Side-chain changes in a minibinder against an Oscillospiraceae protein

The surface covered by this binder was a patch of beta strands and their adjoining loops on a helix-turn-helix domain-containing protein from Oscillospiraceae. It presented two tyrosines, Tyr71 and Tyr97, two arginines, Arg48 and Arg95, and many acidic side chains. The binder was a helical miniprotein of 94 residues that met the patch with its first and third helices. All structures and outcomes here were computed, and none has been checked by experiment.

Target sequence: MKVLNEPGVLSRSERFFATPSAMARSLFYYVTRVGHYYYDEQYDFSDRCDVAMQDSHKNFFLIFMRSGTMYFETSQSFSAERGQIALVDCHKPHRFYTDGPGESIWIHFDGANASAFFEQILALRNGRQVFDLAAAGRVEQEMAYIISGLRSAYMSEVDCSQRIYRILCALLFPHQERTGSLANDVIPQAVQFIASHLFEPLSVKRVAQEVNLSPSHFSRLFRSTTGFSPHEYIMLHRIDEAKTLLQSTALSVKEIAFRVGYRSEVNFITAFTDKTGLSPTQFRKNTF

Starting binder sequence: SSSSSDRLSLSELRRELRRAYRQFVSDLWEAARSGGSGRADRFARAYRRFMSRVDRLIRRASPSDRSRLLRRVRVLLRKAIVSLDFILDLARRS

Predicted starting complex, target first:
């Protein structure tokens, strides 16, 4: 549907609405609005969220800039340029504006877990809401498919949910073409090395050296690819092995601690309890 | 004393203006959050800082690019007025 009478939005722009089913609201990621907009410098939209409105607007907003610059004001000020993606929580006050010609595609989406996804993305990106081109190419393609589906007046809610999920995962674990190629070579090698040395003294520096990267570069690449820091990854896998030993052997908690690479029974018990919610002794008794 | 070696291309001018403007709006948000009796002075300092950077860009622009730069600056200043209104309204609601 062509857009008319929106200041700063050119007449060739399109916007489509969708009303999610009860099942989609319960189980899926879904869209409520999607669009393909062309702008001039007059575009300036704000929502101060000062009125309780139950509409398709109070959800999450994802935008890919094909050209020009979009400025955003939320709890912070930022901008997205050609090839960049921005993600915005529209439950809170927000403003979007241009300073010249531009083109974007965008979706408004929600889901039972959409808030949790948004918060995790921001946490891993240190609060940054703008994402670079290497991760953006696949995201743009998925967004374009969703928009095309609504333009044709047909869209499978299952397919839409799968595409939104892929978009959210791409934002959570950003893929850069050069970094992604390096990750394909490096991360499996690092995981193999960790697995082979899991129960030895094993530092992030040692693993980084094995794959010929600096510790800081390796840690960023590892987290972006696996979702864990290398240190956290090692600890979680040691805890998993400890669970197996607790359930399948009669070894003491002290013996298990040392077998899985801890130098202190107290440190092991603390870490195990923190990660599982049960002490090792309690875990052994609660076998299911 | 601008020389041809000191000049920026139009694309470089646009990029530098965008960076200056983003910093300007960020400074406005910070000034509003800080509050207190010095808020107006902090707004004025942010504006002066932005306009100083604009002046340096104008000096490094070709004569034909200067008018384009100034037109863009006027647009951005209008947007900054709306930014200030938006920021102050949100500050009153907290």
């Amino acid at each position: 549907m062509k857009v008319l009478n929106e200041p700063g939005v050119l007449s060739r722009s399109e916007r489509f609405f969708a009303t999610p089913s009860a099942m989609a609201r319960s189980l899926f990621y879904y869209v409520t609005r999607v669009g393909h907009y062309y702008y001039d410098e007059q575009y300036d939209f704000s929502d101060r969220c000062d009125v309780a409105m139950q509409d398709s607007h109070k959800n999450f907003f994802l935008i890919f800039m094909r050209s020009g610059t979009m400025y955003f004001e939320t709890s912070q000020s930022f901008s997205a340029e050609r090839g960049q993606i921005a993600l915005v929580d529209c439950h809170k006050p927000h403003r979007f504006y241009t300073d010249g010609p531009g083109e974007s595609i965008w979706i408004h989406f929600d889901g039972a877990n959409a808030s949790a996804f948004f918060e995790q993305i921001l946490a891993l990106r240190n609060g940054r809401q703008v994402f670079d081109l290497a991760a953006a190419g696949r995201v743009e393609q998925e967004m374009a498919y969703i928009i095309s589906g609504l333009r044709s007046a047909y869209m499978s809610e299952v397919d839409c949910s799968q595409r939104i999920y892929r978009i959210l995962c791409a934002l959570l674990f950003p893929h850069q073409e050069r970094t992604g190629s390096l990750a394909n070579d490096v991360i499996p090698q690092a995981v193999q090395f960790i697995a082979s040395h899991l129960f030895e003294p094993l530092s992030v520096k040692r693993v980084a050296q094995e794959v010929n990267l600096s510790p800081s570069h390796f840690s960023r690449l590892f987290r972006s690819t696996t979702g864990f820091s290398p240190h956290e990854y090692i600890m979680l896998h040691r805890i998993d092995e400890a669970k197996t030993l607790l359930q399948s052997t009669a070894l003491s908690v002290k013996e298990i601690a040392f077998r899985v690479g801890y130098r202190s029974e107290v440190n092991f018990i603390t870490a195990f309890t923190d990660k599982t919610g049960l002490s090792p002794t309690q875990f052994r008794k609660n076998t299911f | 004393s601008s020389s041809s070696s000191d000049r920026l291309s139009l694309s470089e001018l646009r990029r530098e203006l965008r960076r200056a403007y983003r910093q300007f709006v960020s400074d406005l948000w910070e000034a509003a959050r800080s509050g207190g009796s010095g808020r107006a002075d902090r707004f004025a300092r942010a504006y002066r800082r932005f306009m100083s950077r604009v002046d340096r860009l104008i000096r490094r622009a070709s004569p034909s690019d200067r008018s384009r730069l100034l037109r863009r600056v006027r647009v951005l200043l209008r947007k900054a007025i709306v930014s200030l209104d938006f920021i102050l309204d949100l500050a009153r609601r907290s």

The first variant, Y21S, was less likely to bind than the starting design, by the model. In the binder's first helix, Tyr21 had rested against the target's Tyr71 and Tyr97 and hydrogen-bonded to the latter. Serine kept a hydroxyl but was probably too short to reach, and it made no lasting contact. The binder's Arg18 also lost its hold on the target's Thr69 and Glu81. The starting design remained the running best.

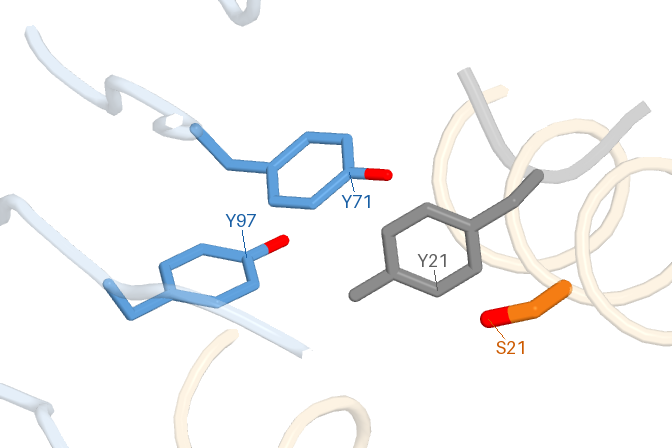
Y21S, with the old side chain in gray, the new one in orange and the target's Tyr71 and Tyr97 in blue. The close-ups each come from a single predicted structure, whose polar contacts are dashed; the description keeps to bonds found in a majority of the models.

D65I, in the third helix, brought a large predicted loss. The binder's Asp65 had no steady contact with the target, yet with isoleucine there the binder could no longer be placed with confidence. The contacts did not explain this, though removing a charge may have disturbed the binder itself.

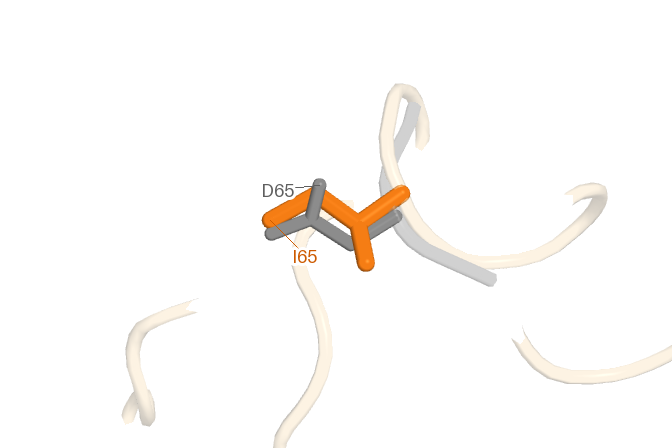
D65I laid onto the earlier design's pose, with no target residue near enough to draw.

With A40E, in the second helix, predicted binding was improved. Neither alanine nor glutamate engaged the target, so any benefit was presumably indirect, perhaps through the binder's own surface charge. This variant became the running best.

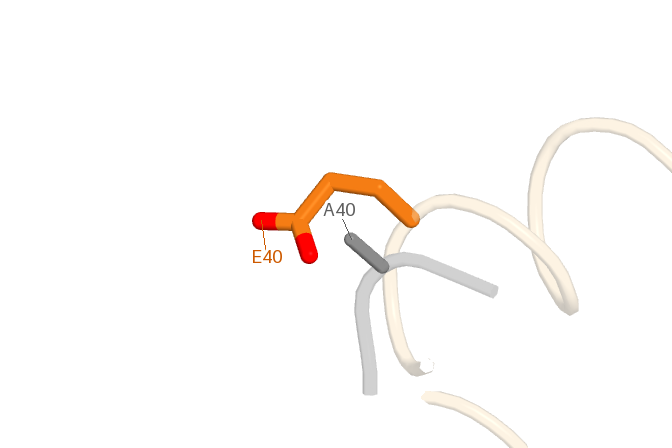
A40E, with no target residue close enough to show.

D89G left predicted binding essentially unchanged. Asp89, late in the binder's third helix, had lain against the target's Arg48 and formed a salt bridge with it, and glycine gave up both interactions. That pairing appeared dispensable in this design, but the change was not kept.

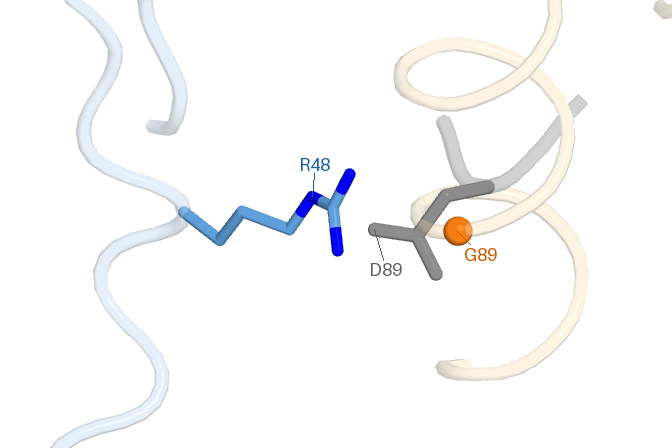
D89G beside the target's Arg48.

R71A also made little difference to the prediction. In the running best, Arg71 of the binder's third helix formed a salt bridge with the target's Glu41, which alanine could not replace. Charge pairs exposed to water often contribute little, which may have been the case here. Arginine stayed.

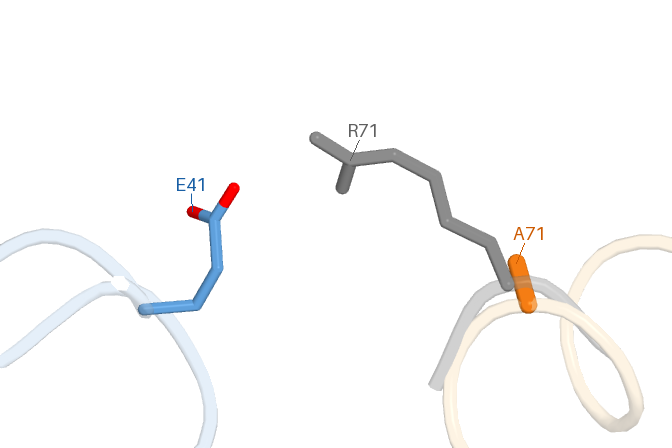
R71A near the target's Glu41.

S83L was predicted to destabilize the complex severely. The binder's Ser83, on the third helix, had hydrogen-bonded to the target's Glu73 and Arg95, and the leucine variant had no reliable binding arrangement. A bulky hydrocarbon probably crowded this polar site while offering nothing to the charged groups around it.

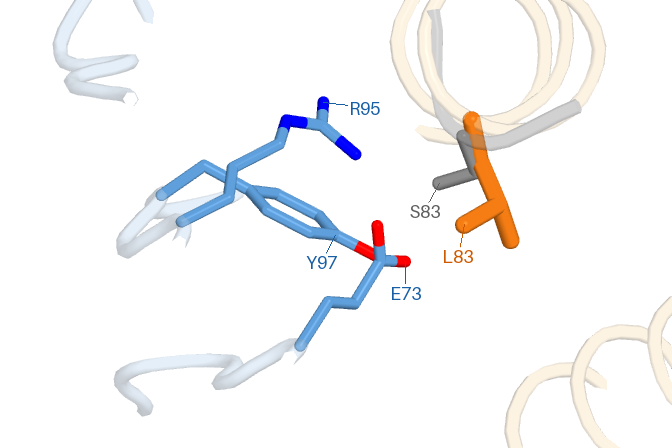
S83L overlaid on the earlier design's pose, with the target's Glu73, Arg95 and Tyr97.

R33N, in the first helix, gave a predicted gain. The binder's Arg33 had hydrogen-bonded to the backbone of the target's Ser75 in the starting design, but it had no steady partner in the running best, and asparagine found none either. One turn away, the binder's Trp29 gained contact with the target's Ser77, so the smaller side chain may have helped this stretch settle. R33N was carried forward with A40E.

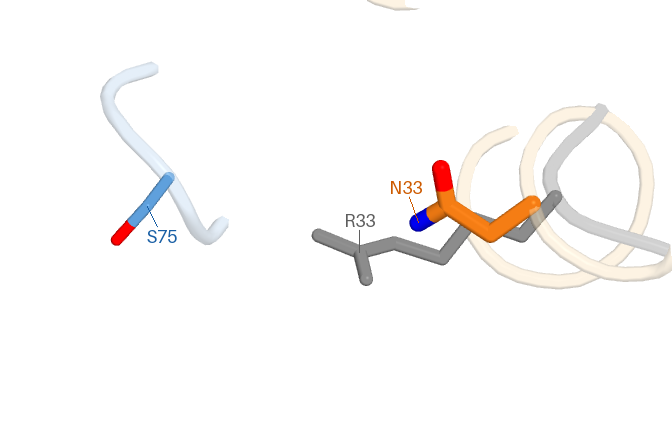
R33N near the target's Ser75.

V82D reduced predicted binding. Val82, on the binder's third helix, had packed against the target's Arg95. Aspartate might seem a natural partner for arginine, but it ended up near the target's Asp44, where the like charges probably repelled. The binder's Trp29 also lost its contacts with target residues Ser75 through Ser77.

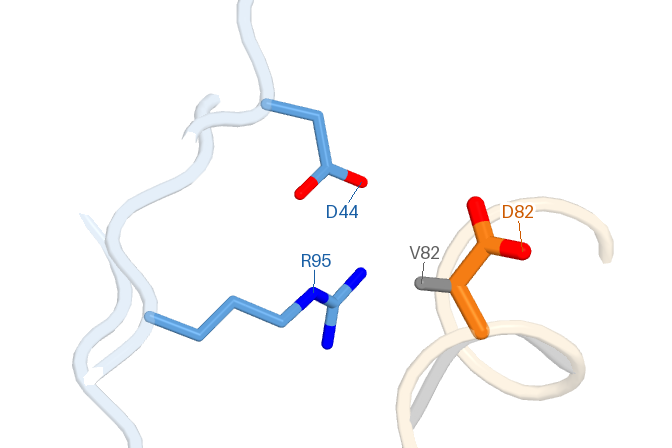
V82D with the target's Asp44 and Arg95.

The K79R variant was far less likely to bind, by the model. From the binder's third helix, Lys79 had hydrogen-bonded to the backbone of the target's Glu41 and Tyr43, paired with Asp44 and leaned on Tyr97. Arginine kept those contacts and added Gln42, but brought its charge close to the target's Arg95, while the binder's Val75 lost touch with Glu41. The site seemed to suit lysine's compact charged tip better than arginine's broad one, despite the added contacts.

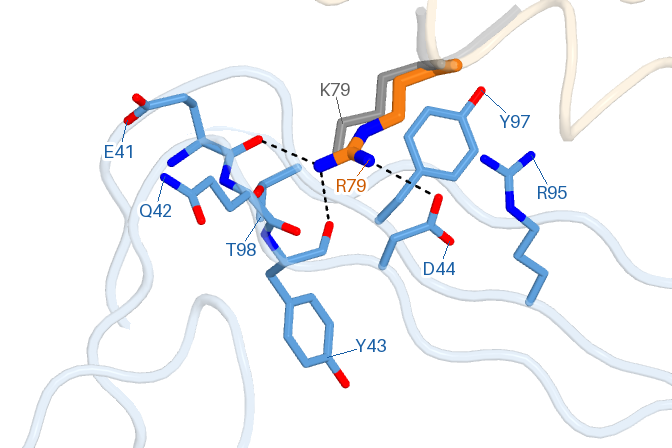
K79R among the target's Glu41, Gln42, Tyr43, Asp44, Arg95, Tyr97 and Thr98.

F86Y was a predicted loss. Phe86, also on the binder's third helix, had nestled among the target's Arg48, Glu73, Pro93, His94 and Arg95. Tyrosine reached Ser46 and hydrogen-bonded to the His94 backbone, but left Pro93, and the binder's Arg22 and Trp29 lost contacts too. Making room for the hydroxyl may have shifted the binder at a cost the new bond could not repay.

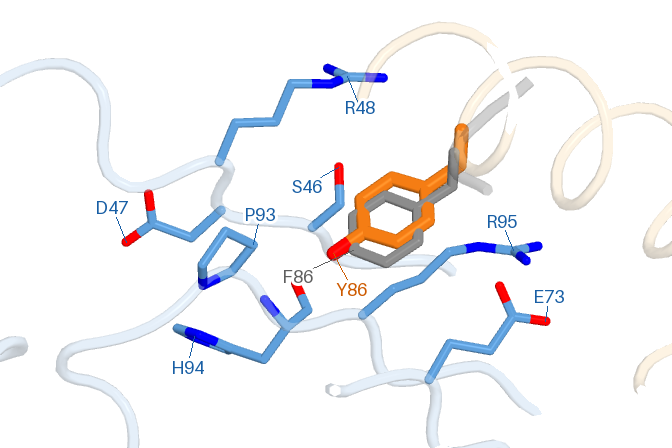
F86Y with target residues including Ser46, Arg48, Glu73, Pro93, His94 and Arg95.

W29Y was predicted to stabilize the complex. On the binder's first helix, tyrosine covered the target's Ser75, Gln76 and Ser77 as tryptophan had, and added a hydrogen bond to the backbone of Thr74. A ring tipped with a hydroxyl plausibly suited this polar stretch. Elsewhere, the binder's Leu76 gained contact with the target's Tyr71, although the binder's Arg22 lost its salt bridge to the target's Glu81. W29Y joined A40E and R33N in the running best.

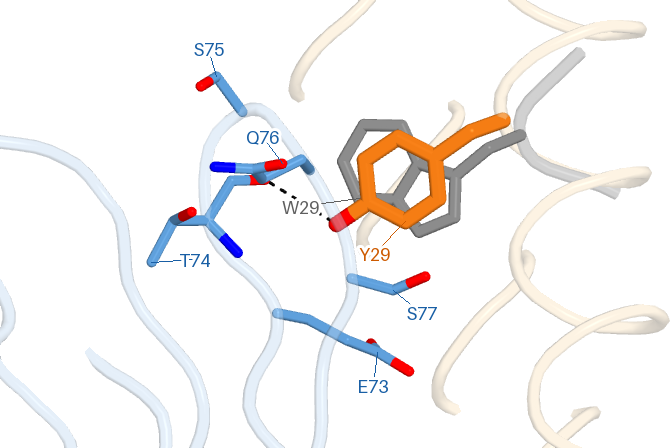
W29Y alongside target residues Glu73 through Ser77.

After S9A, predicted binding was about the same. This position lay in a binder loop, and neither side chain made a lasting contact with the target. The binder's Arg18 stopped packing against the target's Glu81, at no evident cost. Serine was retained.

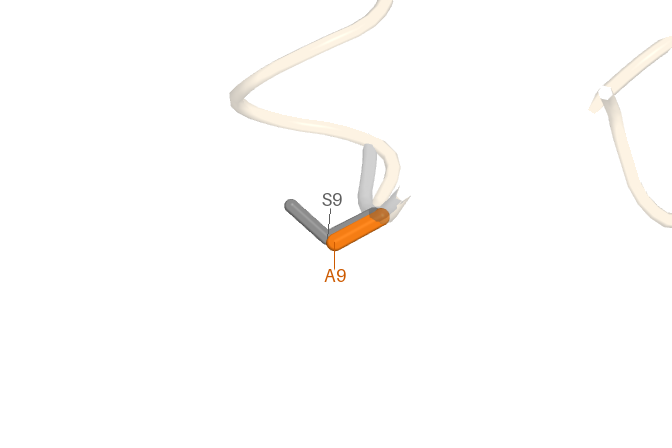
S9A, with no target residue within drawing range.

V75H made binding less likely, by the model. The binder's Val75, on the third helix, had touched both Glu41 and Asp99 of the target. Histidine stayed against Glu41 and hydrogen-bonded to its backbone, but lost Asp99, and the binder's nearby Arg72 and Leu76 each lost some packing. The larger ring probably upset a close fit.

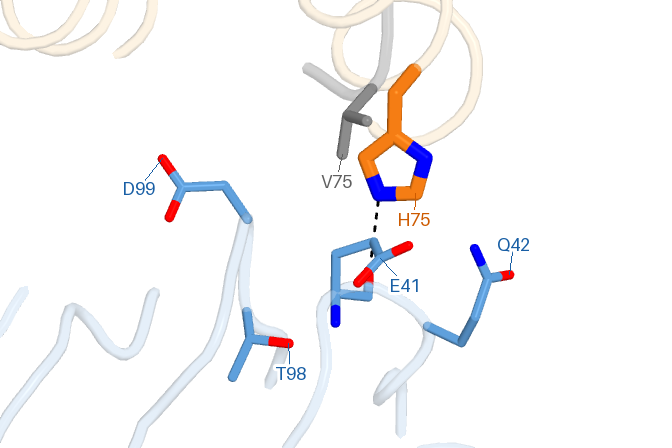
V75H with the target's Glu41, Gln42, Thr98 and Asp99.

With D89T, predicted binding was reduced. Threonine still lay against the target's Arg48, with a hydrogen bond replacing the salt bridge. Lost charge alone was an unlikely cause, since glycine had been tolerated here in an earlier design. Threonine's branched shape may have fitted awkwardly, but the contacts did not settle the matter.

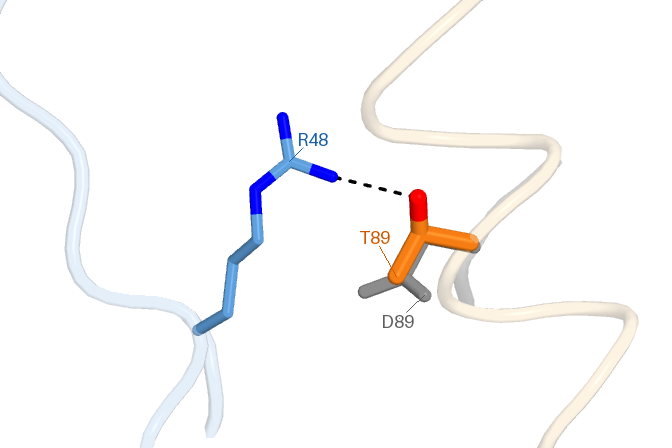
D89T beside the target's Arg48.

D85L produced a large predicted loss. Asp85, on the binder's third helix, had formed its own salt bridge with the target's Arg48, whereas leucine found no partner. The binder's Phe86 and Asp89 also stopped packing against Arg48, and the binder's Arg93 ended up close to that like charge. Asp85 may therefore have held the target's flexible arginine in place for its neighbors.

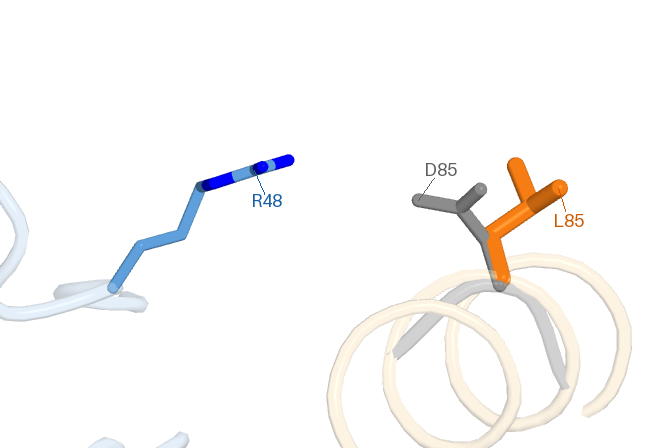
D85L near the target's Arg48.

The best design overall combined W29Y, R33N and A40E. It had a confidently modelled interface and was far more likely to bind than the starting design, by the model.

Final binder sequence: SSSSSDRLSLSELRRELRRAYRQFVSDLYEAANSGGSGREDRFARAYRRFMSRVDRLIRRASPSDRSRLLRRVRVLLRKAIVSLDFILDLARRS

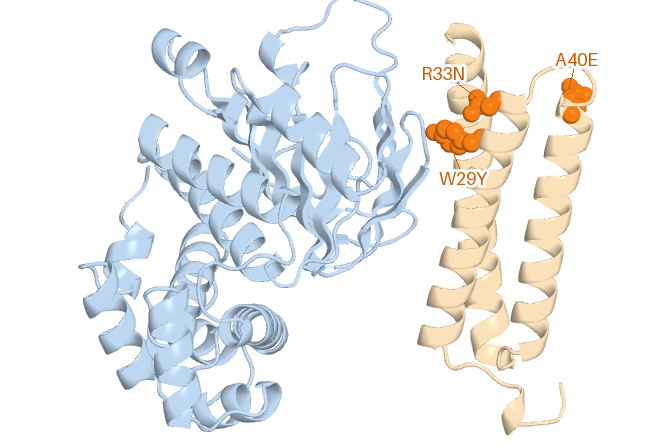
The final complex, with the target in pale blue, the binder in pale orange and the side chains changed by W29Y, R33N and A40E as orange spheres.

For this target, the predictions favored a third helix with closely fitted side chains: lysine at binder position 79 for the backbone of the target's Glu41 and Tyr43, a small polar serine at 83 for Glu73 and Arg95, aspartate at 85 for Arg48, phenylalanine at 86 against Pro93 through Arg95, and compact valines at 75 and 82. On the first helix they favored tyrosines, one at 21 against the target's tyrosine pair and one at 29 reaching the backbone of Thr74. They also preferred Asn33, Glu40 and Asp65 in the binder, for reasons no direct contact revealed. The choices to avoid, by the model, were extra bulk at binder positions 75, 79, 83 and 86, a short side chain at 21, an acid at 82, threonine at 89, and hydrophobic replacements for the aspartates at 65 and 85.